Side-chain swaps in a minibinder for biotin carboxyl carrier protein

The target was a bacterial biotin carboxyl carrier protein, the part of acetyl-CoA carboxylase that ferries biotin between active sites. The site in question combined a helix near the start of its chain with neighbouring strands and loops, and the binder was a 77-residue protein with three helices. All the structures and rankings here came from computation, and none was measured in an experiment.

Target sequence: MDIRKIKKLIELVQESGINELEITEGQEAVRIRRFGPQQPQASFSIGNDSVQVLAPVAGTFLRSAGDHGVPLVELGTEVEPGTVLGYVQAMKALNPVKAEQSGTVKAILAQNGEAVGLQQTLFVLD

Starting binder: SLKAKRRRLHEYRNAQLIYAMIYMIMNFDDLKSKKERKAFKKRMREKAKEFEKLPTGDDPDFQRNLRIYKRYLKELQ

Structure prediction before any mutation:
């Protein structure tokens, strides 16, 4: 883990209201905690086992396949390889965003109808 | 309940900002080419505009974190 990244992560924890951040990269882990008289808090963990699901094209992110349909996944949904998590609409085509590994949806980093870029992270699986 | 759902929405939107800042910290300096760095910065600026459009204008935690995000974005290179 690059020391400059660690310094920036410490600054993020100090400024953002996070009380705990843990990042695992390979065999190394960095864990940053704040001491405070108050309670917690968001705890954030990003590790080797976390998988980012990226936008396959630039376009409009959609959480369902069609009209006002139910979102295909929510936080906590378990998915398998090939599961469609959402779509990116480019021009008139819907491009599926698929899970390539099994996991549980830990984060959804784009909103329905949000413009997203190529290879922008849309989901985090854990 | 509606109060619980509203709280989860605020937490979700704040988490989006936090993950985006972590993403900048962890990935920008590993980009080797000026083209990739320029594209990265452009994507992060577009993300900042999307965050500004969210209906969270009165949430002080979100506004603080958005200011931090914009500062980190300016400090890239």
């Amino acid at each position: 883990m690059d020391i400059r990244k660690i310094k920036k992560l410490i600054e993020l924890v100090q400024e953002s209201g996070i009380n705990e951040l843990e990042i695992t990269e390979g065999q190394e882990a960095v864990r940053i905690r704040r001491f405070g008289p108050q309670q917690p808090q968001a705890s954030f963990s990003i590790g080797n086992d976390s998988v980012q699901v990226l936008a396959p094209v630039a376009g409009t992110f959609l959480r369902s396949a069609g009209d006002h349909g139910v979102p295909l996944v929510e936080l906590g949904t378990e998915v398998e390889p090939g599961t469609v998590l959402g779509y990116v609409q480019a021009m008139k085509a819907l491009n599926p965003v698929k899970a390539e590994q099994s996991g549980t949806v830990k984060a959804i980093l784009a909103q329905n109808g949000e413009a997203v870029g190529l290879q922008q992270t849309l989901f985090v699986l854990d | 309940s509606l109060k619980a759902k509203r709280r989860r929405l605020h937490e979700y939107r704040n988490a989006q900002l936090i993950y985006a800042m972590i993403y900048m910290i962890m990935n920008f300096d590993d980009l080797k080419s000026k083209k990739e760095r320029k594209a990265f910065k452009k994507r992060m600026r577009e993300k900042a505009k999307e965050f500004e459009k969210l209906p969270t204008g009165d949430d002080p935690d979100f506004q603080r974190n958005l200011r931090i995000y914009k500062r980190y974005l300016k400090e890239l290179q």

Each step made one or more swaps in the best design so far, called the parent, and was ranked against it.

Step 1 was I68L, in the binder's third helix, where Ile68 rested against the target's Glu15. The variant ranked about level with the parent and was not kept. Leucine also reached target Leu12 and Ser16, but the salt bridge from binder Asp29 to target Lys8 disappeared, so gains and losses may have cancelled.

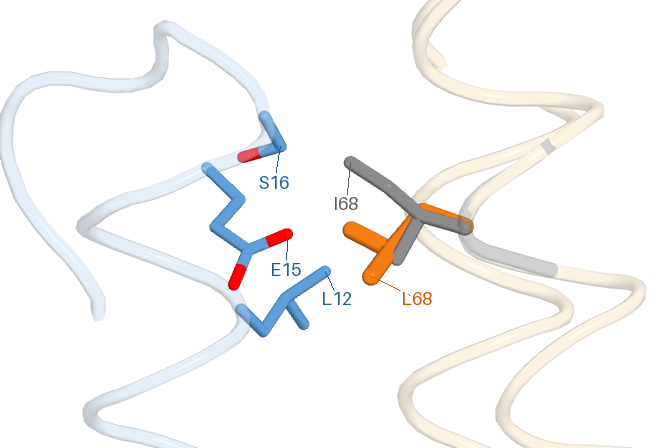
I68L beside target Leu12, Glu15 and Ser16, with the old side chain in gray, the new one in orange and target residues in blue. Here and below, any dashes link polar atoms that lie close in one sampled model; a bond that most other predictions lack is treated as absent in the text.

Step 2 combined Y12L, I18Y and I25M in the first helix. Tyr12 grazed target Leu75, Ile108 and Leu109, binder Ile18 met the target's own Ile18 and Phe44, and Ile25 nestled among target Lys5, Lys8, Leu9 and Leu12. This ranked far worse. The binder could not be placed reliably, and no single swap could be blamed.

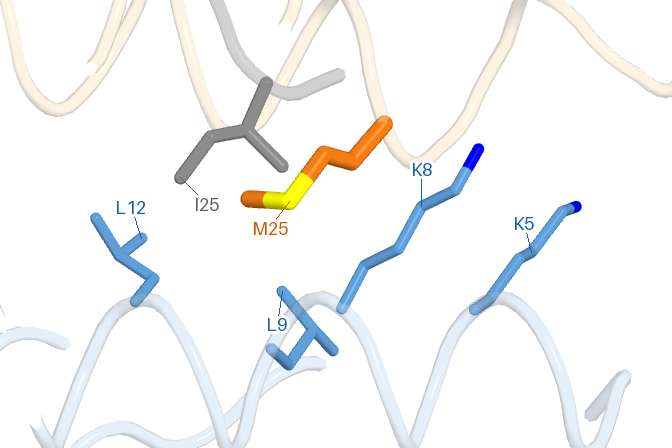
I25M with target Lys5, Lys8, Leu9 and Leu12.

Step 3 made Y12W, I22L and I25D, revisiting two of those positions and adding Ile22, which lay against target Leu12 and Ile46. It too ranked far worse, with no dependable binding arrangement. A charged aspartate beside leucines was plausibly costly, though the other swaps may have contributed.

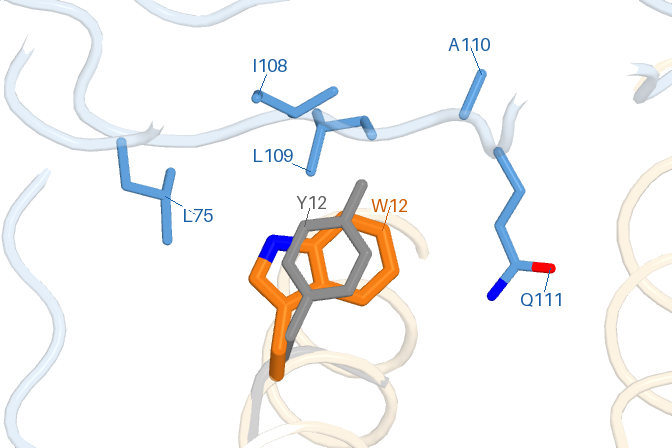
Y12W near target Leu75, Ile108 and Leu109.

Step 4, Y72I, replaced a third-helix tyrosine that leaned on target Leu12 and hydrogen-bonded to its backbone and to Glu15. The ranking hardly moved, and the parent stayed. Isoleucine only brushed Leu12, suggesting that those hydrogen bonds were dispensable.

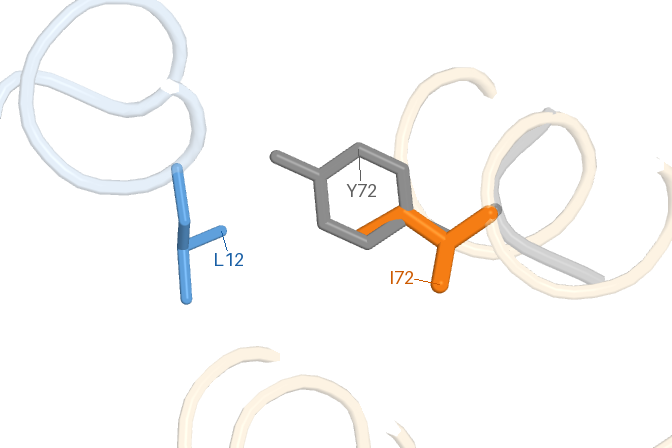
Y72I next to target Leu12.

In step 5, I25Y alone changed the residue seated on the target helix between Lys5 and Leu12. The design ranked worse. Its position on the target was uncertain, but an aromatic ring may have been too bulky for the space isoleucine filled.

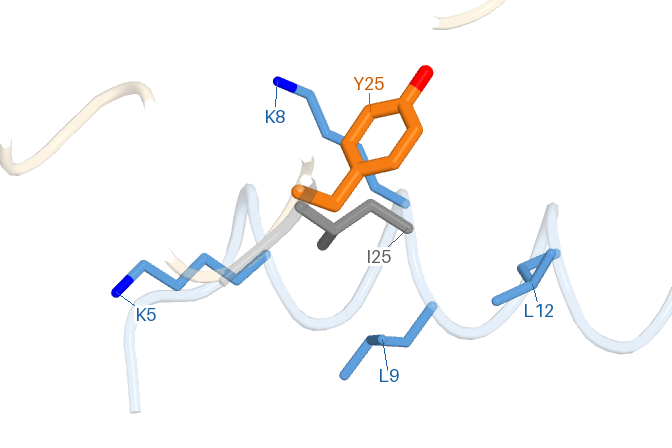
I25Y facing target Lys5, Lys8, Leu9 and Leu12.

Step 6 joined I25Y to R13H and I18L. Binder Arg13 had no consistent partner, while Ile18 touched target Ile18 and Phe44. The result ranked worse, again without a trustworthy placement. Since I25Y had done likewise alone, it could have accounted for the drop.

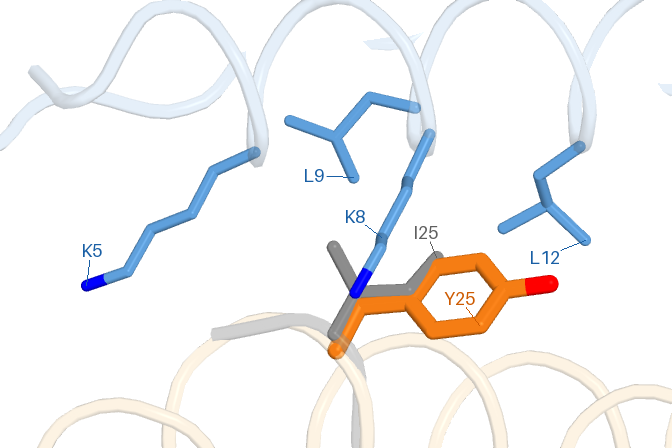
I25Y amid target Lys5, Lys8, Leu9 and Leu12.

Step 7 tried Y12F, where the binder's tyrosine skimmed target Leu75, Ile108 and Leu109. It ranked much like the parent and was set aside. Phenylalanine settled against target Leu75, Gly76, Val105 and Lys106, so the hydroxyl seemed unnecessary here.

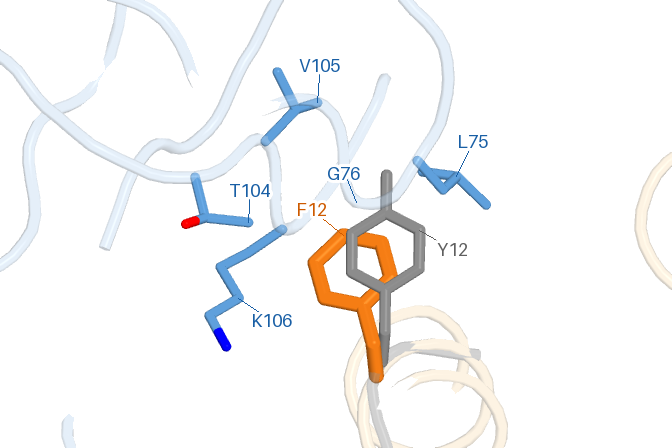
Y12F with target Leu75, Gly76, Val105 and Lys106.

Step 8 was M26Y. This first-helix methionine lay among target Met1, Lys5, Leu9 and Ile23, and its backbone hydrogen-bonded to Lys5. Tyrosine ranked worse. No clear placement emerged, perhaps because a rigid ring could not follow a space that a flexible chain could.

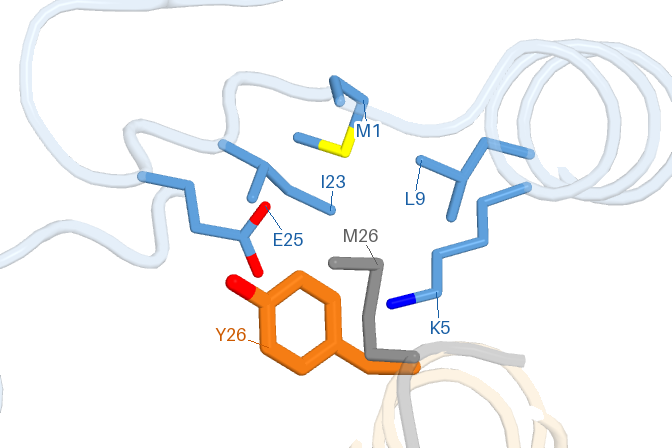
M26Y among target Met1, Lys5, Leu9 and Ile23.

Step 9, D29P, removed the aspartate near the end of the first helix that formed a salt bridge with target Lys8. It ranked better and became the parent. Proline sat against target Lys5, while Lys8 gained contact with binder Tyr72 and a salt bridge to binder Glu75. Proline restricts the backbone, which may have shaped this end of the helix to suit the target.

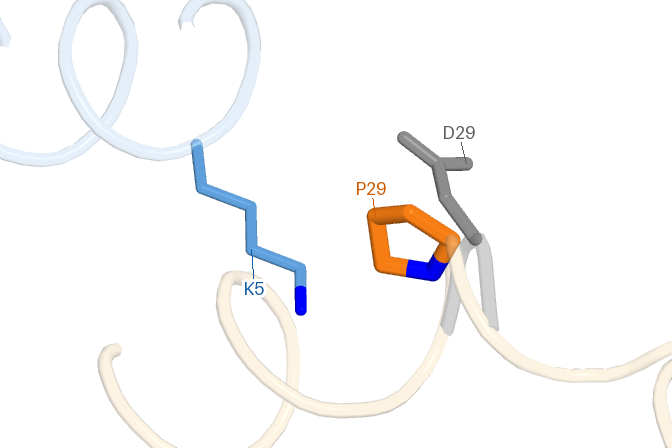
D29P beside target Lys5.

Step 10 made R71N in the third helix, where arginine paired with the charge of target Glu15. The ranking was essentially unchanged, and arginine stayed. Asparagine found no lasting partner, implying that this salt bridge added little.

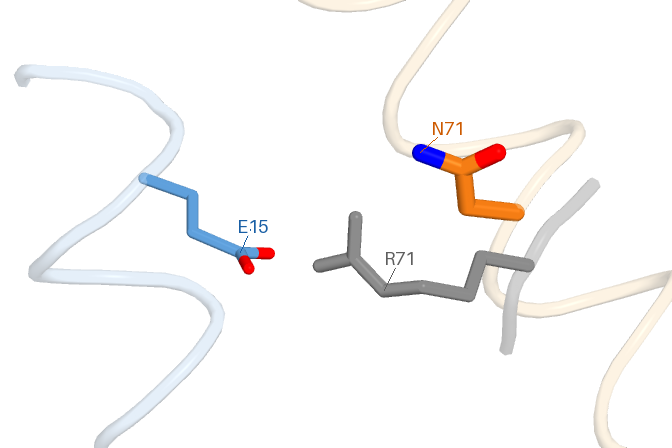
R71N and target Glu15.

Step 11 was Y19F, in the first helix, where tyrosine pressed against target Phe44, Ile46, Lys106 and Ala107. The variant ranked worse. Phenylalanine retained only Ile46, the binder shifted, and its Tyr12, Gln16 and Tyr23 lost contacts. The hydroxyl probably helped hold the ring, and with it the helix, in position.

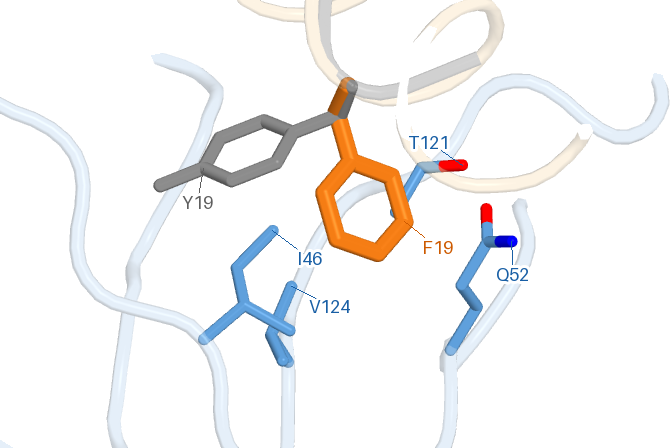
Y19F near target Ile46, Gln52, Thr121 and Val124.

Step 12, E46D, shortened a second-helix residue whose backbone hydrogen-bonded to target Gln111. It roughly tied with the parent and was not adopted. Aspartate lay against Gln111 and kept the bond, as might be expected when the main chain supplies it.

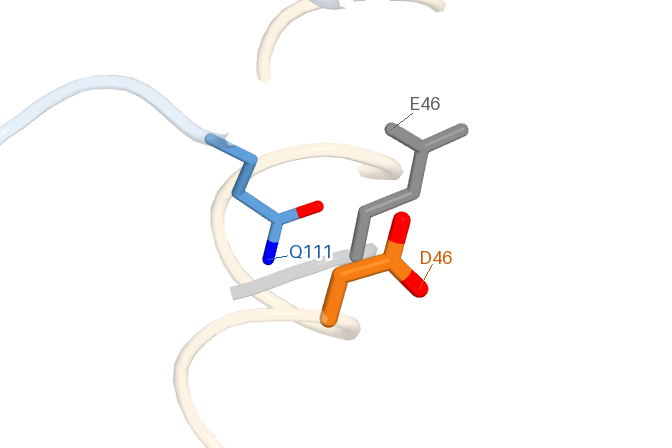
E46D beside target Gln111.

Step 13, Q16N, shortened a first-helix residue that touched target Leu75. This ranked better and was carried forward with D29P. Asparagine kept Leu75, added target Ala107 and hydrogen-bonded to the backbone of Ile108, while binder Tyr23 reached target Thr121. The shorter chain likely put its amide at a suitable distance from the strand.

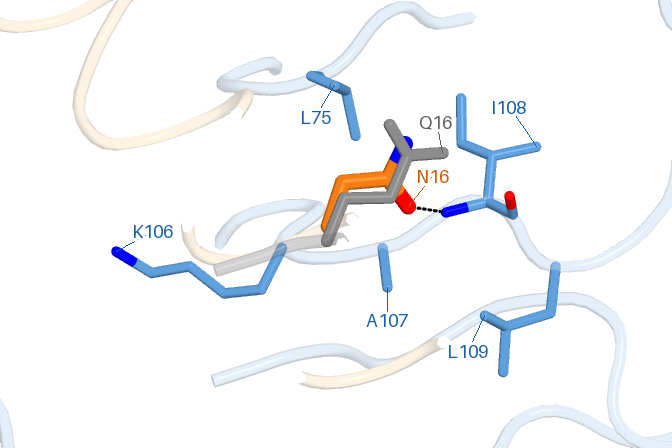
Q16N with target Leu75, Ala107 and Ile108.

Step 14 tried R43Y in the second helix, where arginine lay along target Glu114 and formed a salt bridge with it. The swap ranked far worse. Tyrosine hydrogen-bonded to target Gln120 instead, and binder Tyr12, Asn16 and Tyr19 lost some packing. Giving up the charge pair was a likely cause.

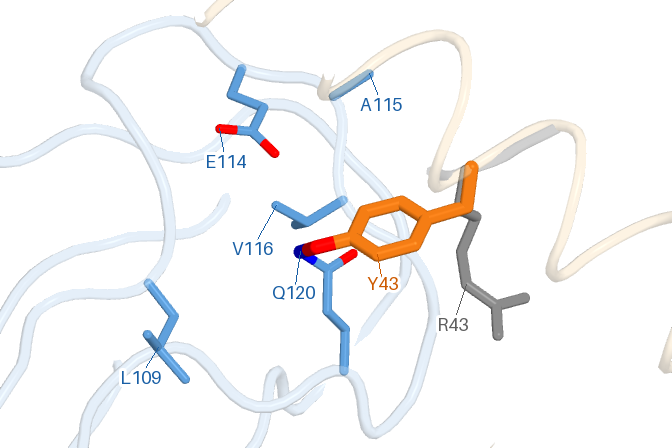
R43Y near target Leu109, Glu114 and Gln120.

Step 15 combined L2S, Y72I and Q77D. Leu2 and Gln77, at the binder's ends, had no regular target contact, whereas Tyr72 touched target Lys8 and Leu12 and hydrogen-bonded to Glu15 and the Leu12 backbone. The trio ranked better, and all three swaps entered the parent. Ile72 scarcely reached Leu12, and the new end residues stayed out of the interface, so the contacts did not explain the gain. Y72I alone had been neutral in an earlier parent, and no one swap could be credited.

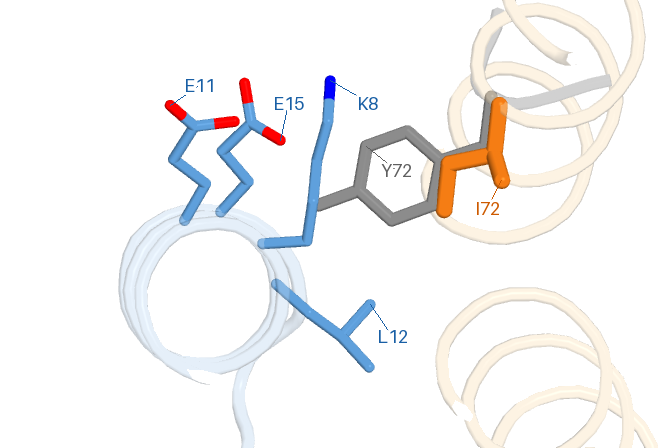
Y72I with target Lys8, Glu11, Leu12 and Glu15.

Step 16 was Y12E, at a binder ring that by then rested on target Leu75 and Gly76. Glutamate ranked far worse. It kept Leu75 and formed a salt bridge with target Arg63, but binder Tyr23 and Lys47 lost their packing on target Thr121 and Leu109, respectively. Given that phenylalanine had been tolerated, this spot seemed to prefer a ring to a negative charge.

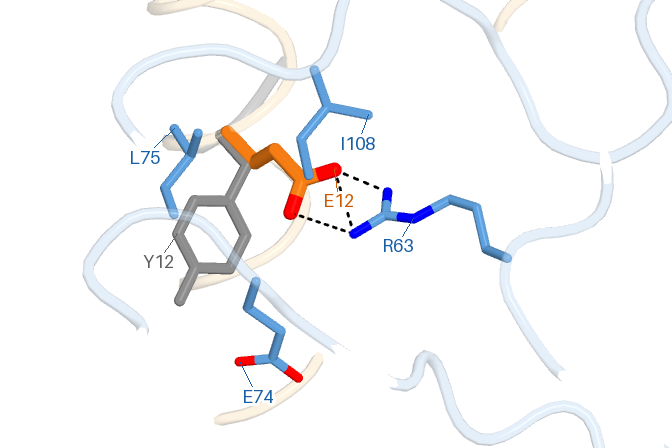
Y12E near target Arg63, Glu74 and Leu75.

Step 17, R43W, again replaced the arginine paired with target Glu114. The design ranked far worse. Tryptophan spread across target Leu109, Ala110, Glu114 and Gln120, and hydrogen-bonded to Glu114 and the Leu109 backbone. As with tyrosine, the new contacts apparently could not stand in for the positive charge, although ring bulk may also have mattered.

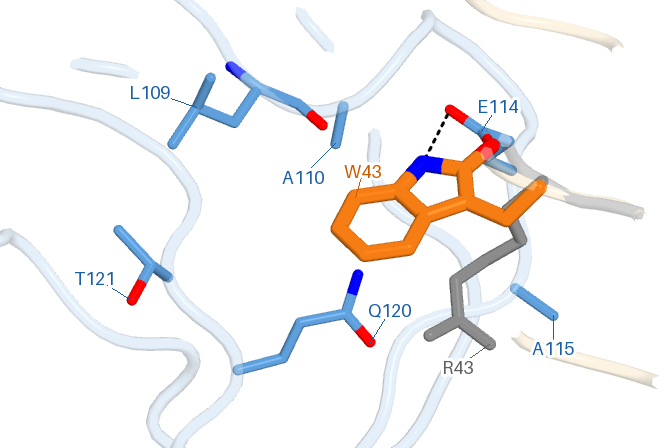
R43W among target Leu109, Ala110, Glu114 and Gln120.

The best design overall came from step 15 and carried L2S, Q16N, D29P, Y72I and Q77D. It ranked far better than the start, and its interface was predicted with confidence.

Final binder: SSKAKRRRLHEYRNANLIYAMIYMIMNFPDLKSKKERKAFKKRMREKAKEFEKLPTGDDPDFQRNLRIYKRILKELD

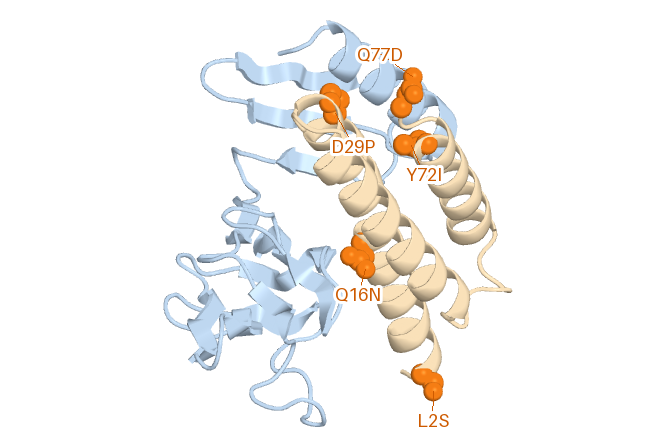
The whole final complex, with the target in pale blue, the binder in pale orange and side chains that differ from the start as orange spheres.

The predictions favored an interface carried mainly by the binder's first helix. Against the target helix, they preferred nonaromatic, hydrophobic Ile25 and Met26, followed by proline at position 29. Against the strands and loops, they favored tyrosine or phenylalanine at 12, a short amide at 16 to meet the backbone of target Ile108, and tyrosine at 19, which in the final model hydrogen-bonded to target Ser50 and the Ser45 backbone. On the second helix, they favored positively charged Arg43 opposite target Glu114, while binder positions 46, 68, 71 and 72 tolerated the swaps tried. The changes to avoid, by these predictions, were tyrosine at 25 or 26, glutamate at 12, loss of the hydroxyl at 19, and an aromatic ring in place of Arg43.